Designing a nanobody against a PepSY domain-containing protein from Fibrella

The target is a PepSY domain-containing protein from Fibrella: MPQLTEQEVIKMAAQALQTHKMGFDPLEGFQARYVENKSLRDGQIDSVWIVSYVTPPSSFDQHDHFMYISDSRGEILYIITQSGYVG

The starting nanobody, numbered sequentially like the target, is: QVQLQESGGGLVQAGGSLRLSCAASGNTSHIYGMGWYRQAPGKERELVASIVKNGFIYYADSVKGRFTISRDNAKNTVYLQMNSLKPEDTAVYYCAAVTVPFDPDTLSRLDRKYYWGQGTQVTVSS

The two are predicted to dock like this:
């Protein structure tokens, strides 16, 4: 069971983007998914929240972003992008 | 297709209140986010408030504490309660919606589409 709630992780994501003056599309906002035992980039396994959002449209920023938040540590780990070339 | 119909605009004195409504019709099952933009003459359209299916709410700094957005998912309708109105709130207000073809449990974006209403005028006199 998650330690953090969906509302908490969405708030964390919104605040982090605002603090760093990074854009997101507020009309779509954030979507959050809890994933148990995720293998992370550093090889560690953790239960995480993955928060997705999109940046405002541009020729280079039309990609989904996925912010990884550790459930156990309560901290943002990293953000990855997924290419808009799906399908 | 999704169609958006605004109502509730009008003329009001400063300090007054208005409540805007936006009803969505058509293929509404994939609407995820809805919100309100406004545009004054000679200015760029700006997002005023938005609310998404999961409850996330956004307000522009200029309206925080005065405007409240809410959503009735059963009616596919979004409301904007506008209190303590100021002359600078004068604008055409546009309802907007975004549809996404994915479940919140997926990690991919497909076929994102944006829809706009025709706008409703709000005029705040001093």
């Amino acid at each position: 069971m998650p330690q953090l709630t969906e509302q908490e992780v969405i708030k964390m994501a919104a605040q982090a983007l605002q603090t760093h003056k990074m854009g997101f599309d507020p009309l779509e906002g954030f979507q959050a998914r809890y994933v148990e035992n995720k293998s992370l980039r550093d090889g560690q396994i953790d239960s995480v929240w993955i928060v997705s959002y999109v940046t405002p449209p541009s020729s280079f920023d039309q990609h989904d972003h996925f912010m990884y938040i550790s459930d156990s540590r309560g901290e943002i780990l990293y953000i990855i992008t997924q290419s808009g070339y799906v399908g | 297709q999704v169609q958006l119909q605004e109502s509730g605009g009008g003329l009001v004195q400063a300090g007054g209140s208005l409540r805007l409504s936006c009803a969505a019709s058509g293929n509404t099952s994939h609407i995820y986010g809805m919100g309100w933009y406004r545009q004054a003459p000679g200015k760029e359209r700006e997002l005023v408030a938005s609310i998404v299916k999961n409850g996330f709410i956004y307000y522009a700094d200029s309206v925080k504490g005065r405007f409240t957005i809410s959503r009735d998912n059963a009616k596919n309708t979004v409301y904007l309660q506008m209190n303590s109105l100021k002359p600078e709130d004068t604008a055409v207000y546009y309802c907007a919606a975004v549809t996404v073809p994915f479940d919140p449990d997926t990690l991919s974006r497909l076929d994102r589409k944006y829809y706009w209403g025709q706008g409703t005028q709000v005029t705040v006199s001093s």

Every structure and every effect on binding described here is computed, not measured.

The first design carries Y58W in the nanobody's CDR2, where the tyrosine rests against target P26. The calculation favors the mutation, and this design becomes the template. Tryptophan keeps the same partner, and its broader ring probably covers more of the proline.

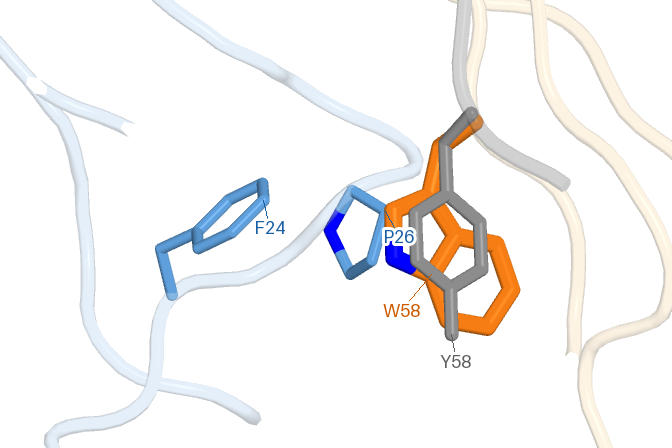
Y58W beside target F24 and P26, with the old side chain gray, the new one orange and target residues blue. Dashes in these pictures mark polar contacts in a single prediction; some don't hold up in repeat predictions, and the text doesn't count them.

Next comes V52T, at a CDR2 valine that contacts target E28. The design ranks better and takes over as the template. Threonine only grazes the target loop from P26 to G29, so the contacts do not explain the gain. A hydroxyl on a side chain of similar size may suit the exposed backbone there.

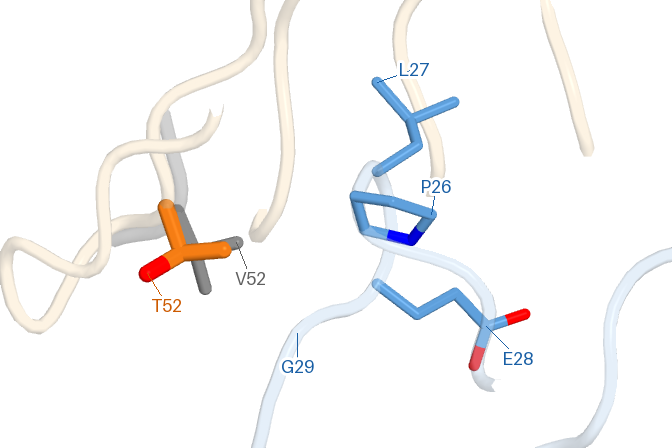
V52T with target P26, L27, E28 and G29.

T106V changes a CDR3 threonine that has no lasting contact with the target. The ranking is essentially unchanged, and the template stays. Valine just brushes target R33, apparently too lightly to matter.

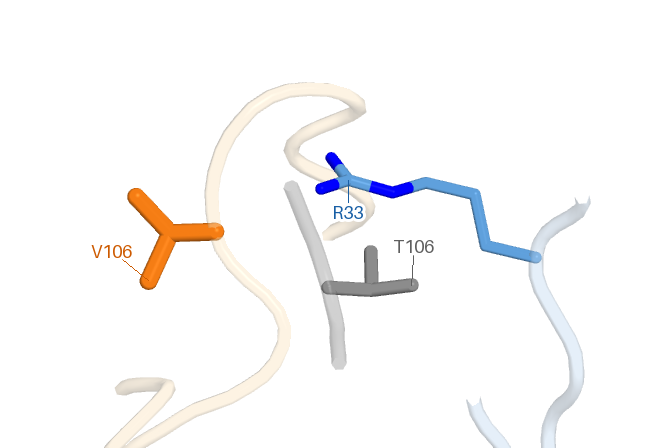
T106V near target R33, with the old binder overlaid on the new pose.

F56I replaces a CDR2 phenylalanine that lies against target I10 and A14 in a helix and F24 and F30 in a loop. The calculation strongly disfavors it. No reliable binding pose emerges. Isoleucine is hydrophobic too, but probably cannot span this patch as a flat ring does.

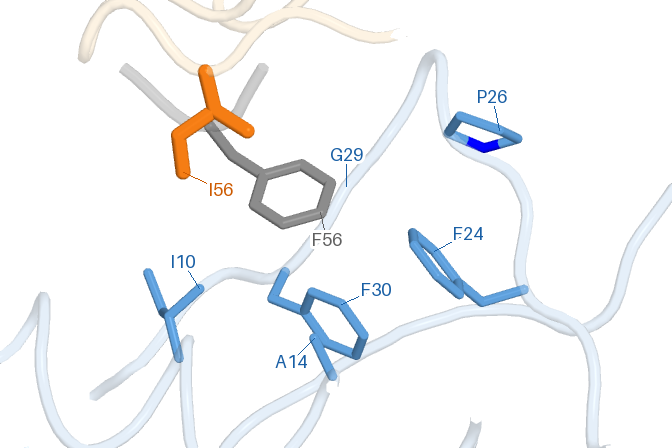
F56I with target I10, A14, F24 and F30.

F56D puts an aspartate in place of the same ring, among the same nonpolar target residues. This design ranks far worse than the template. Its placement on the target is uncertain, plausibly because it both removes the ring and brings a charge to a greasy surface.

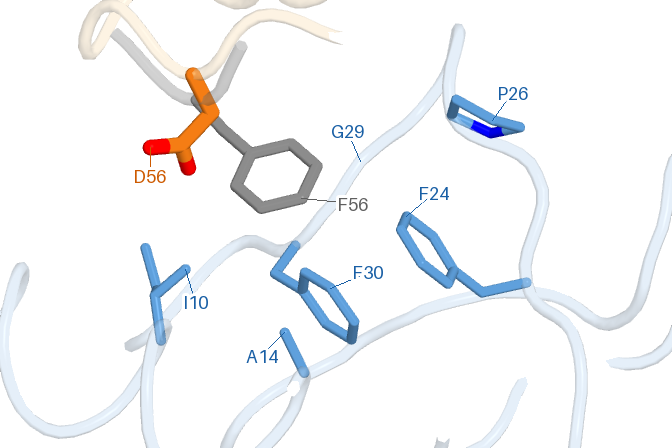
F56D with target I10, A14, F24 and F30.

T52D alters the threonine that skims target P26 through G29. The mutation is heavily disfavored. The model finds no convincing arrangement for the pair. A carboxylate here would likely face backbone carbonyls and the target's acidic E28, so even a position with light contacts can be restrictive.

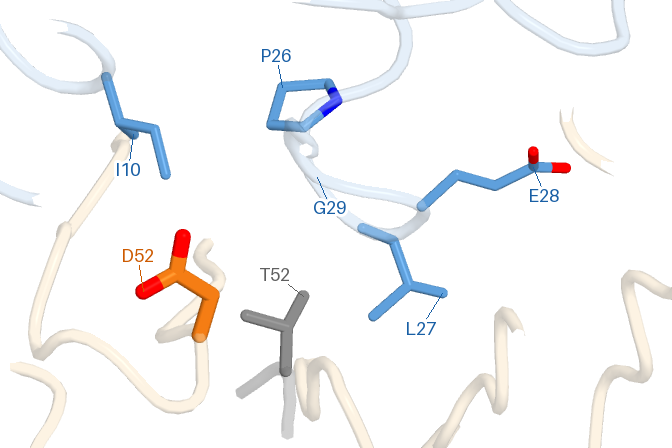
T52D with target P26, L27, E28 and G29.

In CDR2, S50E replaces a serine that hydrogen-bonds to the backbone of target P26 and touches L27. The result is a far worse ranking. Without a trustworthy pose the cause is a guess, but glutamate is longer and cannot donate a hydrogen bond as serine can.

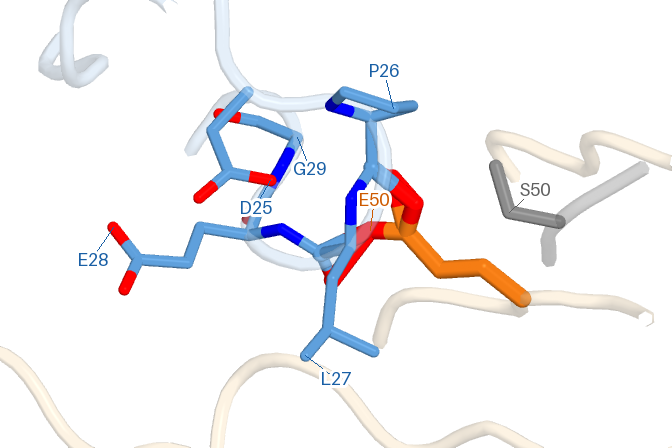
S50E beside the target loop from D25 to G29.

The next design combines Y32M/T52A/L107Y/Y114D. In the template, Y32 of CDR1 contacts target E28 and Q31 and hydrogen-bonds to the F30 backbone, while T52 skims the P26 to G29 loop. In CDR3, L107 sits against target R33, I50, S52 and F66, and Y114 lies on target L27 and E28, hydrogen-bonding to D25 and E28. The combination ranks worse and is dropped.

M32 and A52 make only faint contacts, D114 makes no stable ones, and Y107 leaves the leucine's site to hydrogen-bond with target E28. Nanobody V98 loses touch with target E28, and nanobody R112 trades a salt bridge with target D64 for one with D25. Lost packing probably outweighs the new polar contacts, though no single mutation can be blamed.

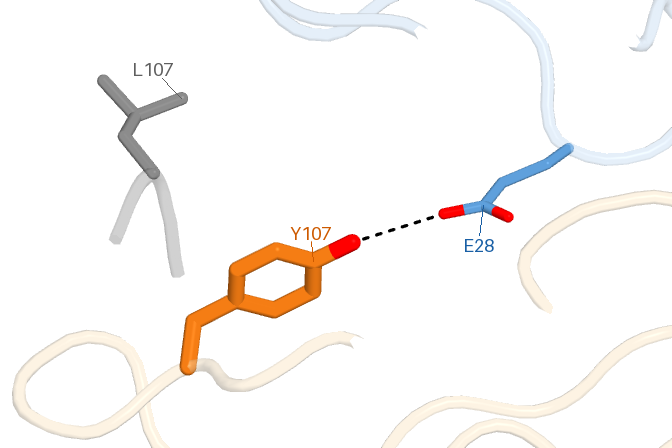
L107Y near target E28, with the old binder overlaid on the new pose.

F56V tries a small branched side chain where phenylalanine meets target I10, A14, F24 and F30. It is strongly disfavored by the calculation. The complex has no dependable pose, consistent with valine being too short to cover the patch.

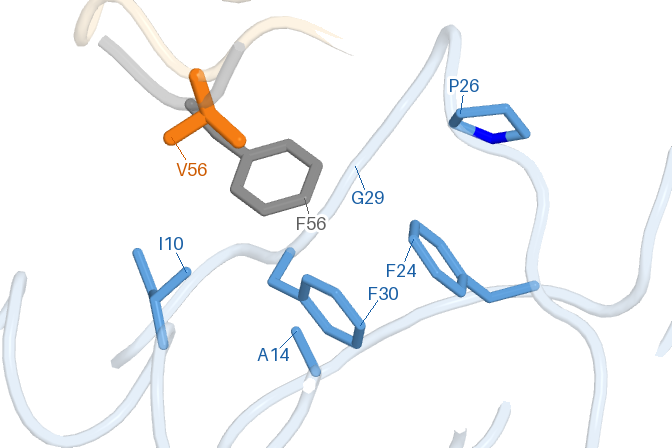
F56V with target I10, A14, F24 and F30.

Y32F removes the hydroxyl from the tyrosine that contacts target E28 and Q31 and hydrogen-bonds to the F30 backbone. The calculation favors this design, making it the new template. The ring keeps its contacts with E28 and Q31, while the hydrogen bond disappears. That bond may not have repaid the cost of stripping water from the hydroxyl.

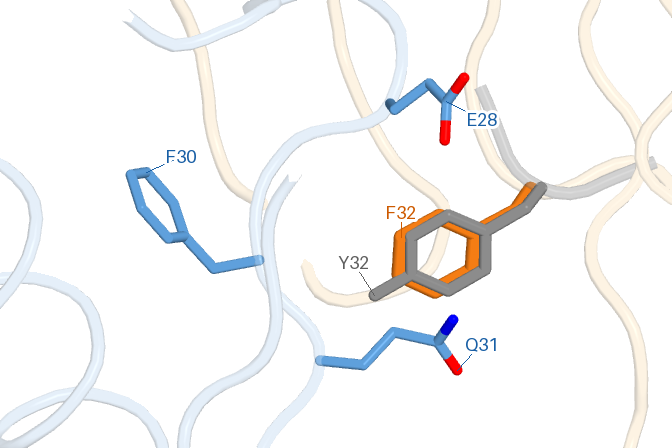
Y32F with target E28, F30 and Q31.

N54H changes a CDR2 asparagine that hydrogen-bonds to target E6 and the F30 backbone and, through its own backbone, to Q7. The design ranks far worse. Histidine retains only a glancing contact with E6. Its bulkier ring probably cannot reproduce the geometry that lets asparagine link the target's helix and loop.

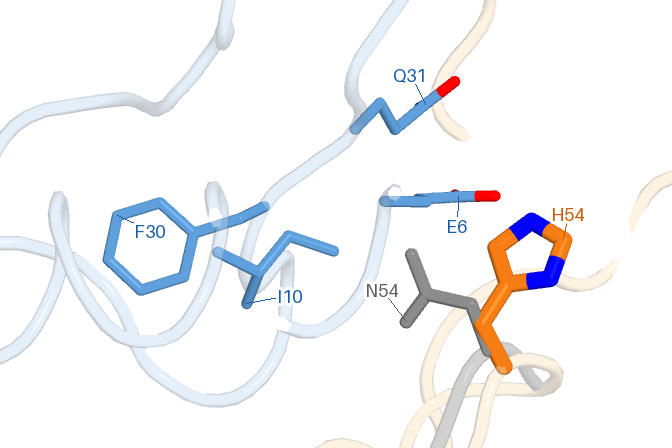
N54H with target E6, I10, F30 and Q31.

With F56R, a long, positively charged side chain replaces the ring that contacts target I10, A14, F24 and F30. The calculation disfavors it by a wide margin. No credible pose is found, suggesting that size is no substitute for a nonpolar ring.

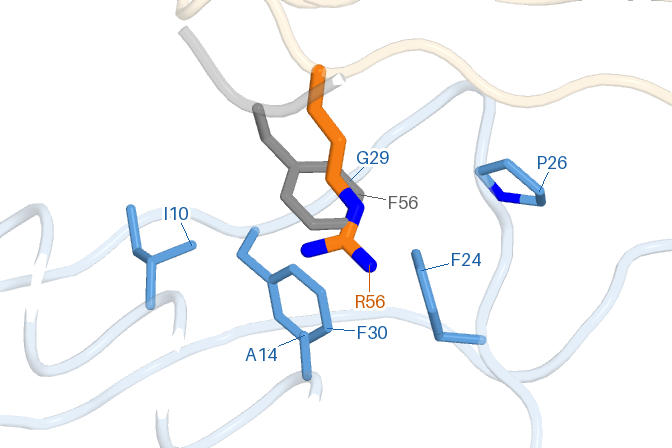
F56R with target I10, A14, F24 and F30.

F32L exchanges the CDR1 ring lying against target E28 and Q31 for leucine. The two designs rank about equally, so the template keeps F32. Leucine holds on to E28 but not Q31. Nanobody F56 gains contact with target P26, while nanobody N54 and Y114 lose hydrogen bonds to target E6 and E28, respectively. Position 32 does not seem to require a ring.

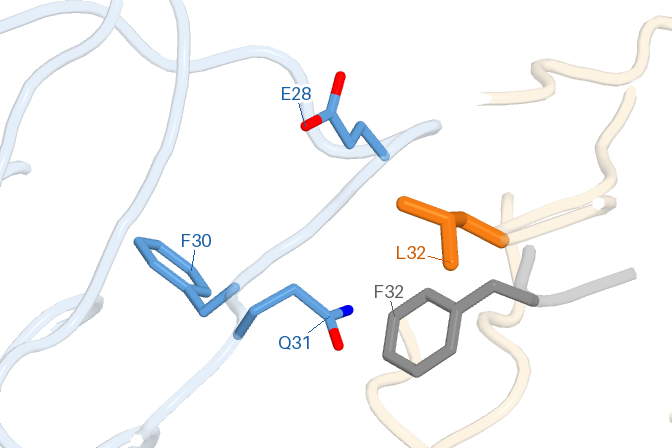
F32L with target E28, F30 and Q31.

F56A trims the phenylalanine resting on target I10, A14, F24 and F30 to a methyl group. It ranks far below the template. Alanine makes no persistent contact, and nanobody Y114 loses its hydrogen bond to target D25. Nanobody F102 and P104 pick up target I50 and V35, respectively, but this apparently cannot make up for the vacated patch.

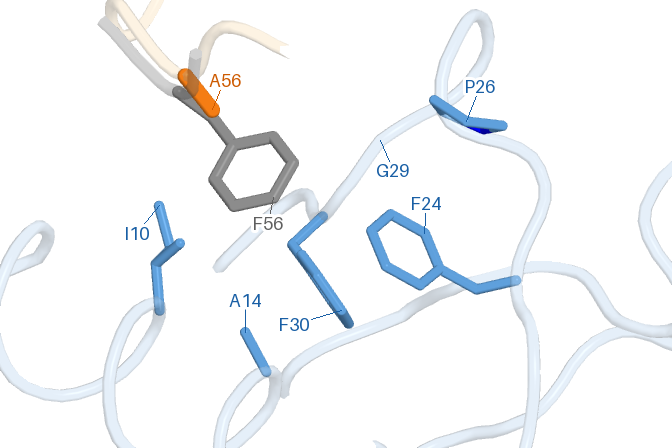
F56A with target I10, A14, F24 and F30.

D105E lengthens a CDR3 aspartate that lightly touches target R33. The calculation is indifferent, and the template is retained. Glutamate forms no stable contact despite the arginine's opposite charge, and nanobody R112 stops packing against target E28. Position 105 seems to contribute little with either acid.

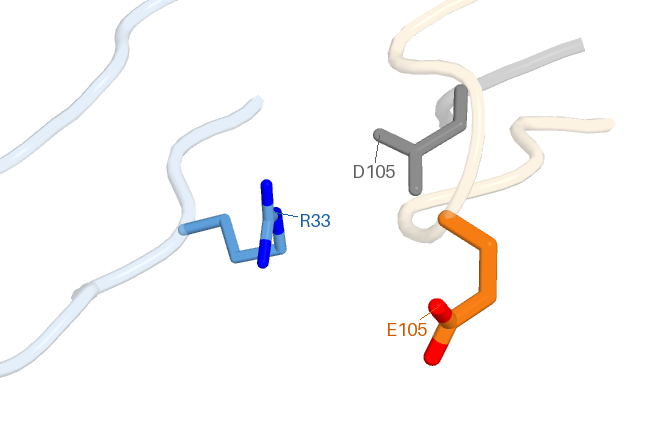
D105E near target R33.

F56I is now tested in the template carrying F32, where F56 still contacts target I10, A14, F24 and F30. The design ranks far worse. This time there is a pose to inspect: isoleucine reaches I10 and F30 but misses A14 and F24. Nanobody N54 and Y114 lose hydrogen bonds to target Q7 and D25, respectively, although nanobody F102 gains target I50. Partial coverage of the patch may unsettle contacts elsewhere.

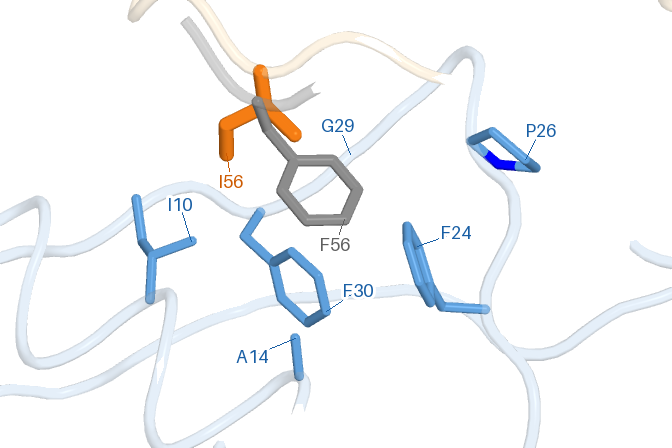
F56I with target I10, A14, F24 and F30.

T99S/V100I/P104S/T106G reworks CDR3. Beforehand, T99 and T106 have no consistent target partners, V100 grazes target Q31, and P104 leans on target R33. The combination is favored and becomes the template.

I100 now packs against target E28, and the G106 backbone hydrogen-bonds to target Q31, while neither serine makes a lasting contact. Nanobody N54 gains a hydrogen bond to Q31, and nanobody L107 adds contacts with target Q31 and A32, though nanobody R112 loses its salt bridge to target D64. A more flexible loop may settle closer to the target strand, but the credit belongs to the set as a whole.

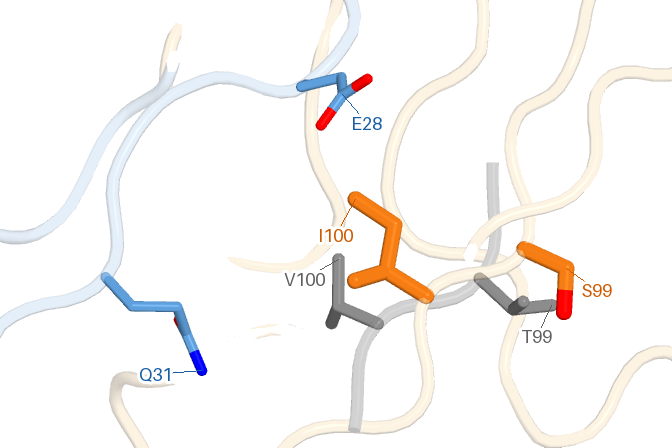
V100I and T99S with target E28 and Q31.

S50R/T52S/V98R/D105E spans CDR2 and CDR3. In the template, S50 hydrogen-bonds to the target P26 backbone and touches L27, T52 skims that loop, V98 contacts target L27 and E28, and D105 brushes target R33. The calculation strongly disfavors the set. No reliable pose results. D105E alone was neutral in an earlier template, and the arginines may crowd target L27, but their effects cannot be separated from that of T52S.

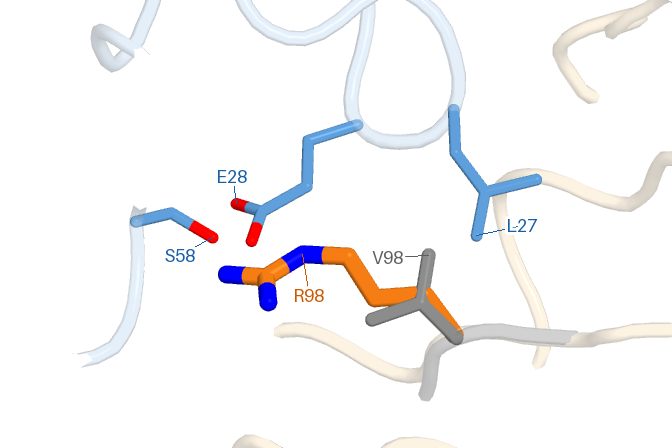
V98R with target L27, E28 and S58, the variant overlaid on the earlier design's pose.

L107D replaces the CDR3 leucine that contacts target Q31, A32, R33, I50, S52 and F66 and hydrogen-bonds to S52 through its backbone. The design ranks worse. Aspartate keeps only a slight touch on F66. Nanobody N54 and G106 lose their bonds to target Q31, and nanobody F56 loses target I10. Nanobody F32 gains target F30, and nanobody R112 regains its salt bridge to target D64. The charge probably suits this partly hydrophobic strand surface poorly, loosening the neighboring contacts.

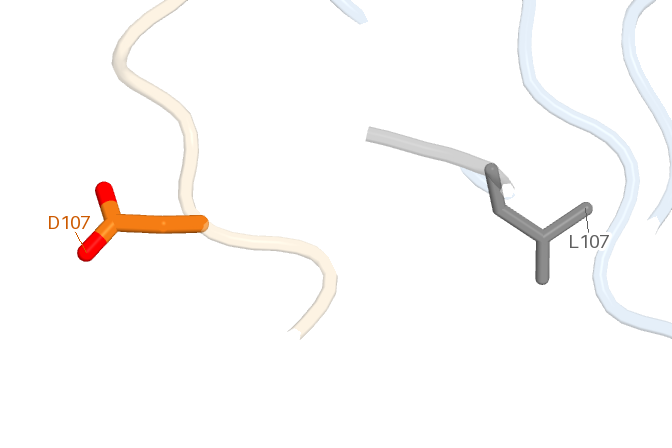
L107D with the old binder overlaid on the new pose and no target residue close enough to draw.

The best design overall carries Y32F/V52T/Y58W/T99S/V100I/P104S/T106G. It ranks far better than the start, and its predicted interface is moderately confident.

Its sequence is: QVQLQESGGGLVQAGGSLRLSCAASGNTSHIFGMGWYRQAPGKERELVASITKNGFIWYADSVKGRFTISRDNAKNTVYLQMNSLKPEDTAVYYCAAVSIPFDSDGLSRLDRKYYWGQGTQVTVSS

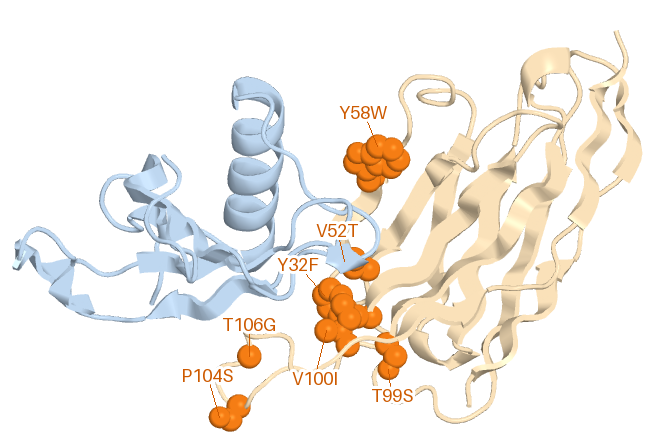
The final complex, with the target pale blue, the nanobody pale orange and side chains that differ from the start as orange spheres.

Against this target, the predictions favor keeping phenylalanine at nanobody position 56, over the nonpolar patch of target I10, A14, F24 and F30. Every smaller or charged replacement tested there ranks far worse. They also favor asparagine at 54 for its hydrogen bonds, and leucine at 107 against the target strands bearing I50 and F66.

Around the target loop from P26 to G29, they favor tryptophan at nanobody position 58, small neutral side chains such as S50 and T52, and phenylalanine or leucine at 32. In the modelled complex, nanobody V98 and I100 pack against this loop, while nanobody R109, R112 and Y114 together engage the acidic target residues D25, E28 and D64, although none of these five was changed alone. The CDR3 stretch from 99 to 106 appears to leave room for variation. The changes to avoid, by these calculations, are losing the ring at 56, putting histidine at 54, and placing a charge at 50, 52, 56 or 107.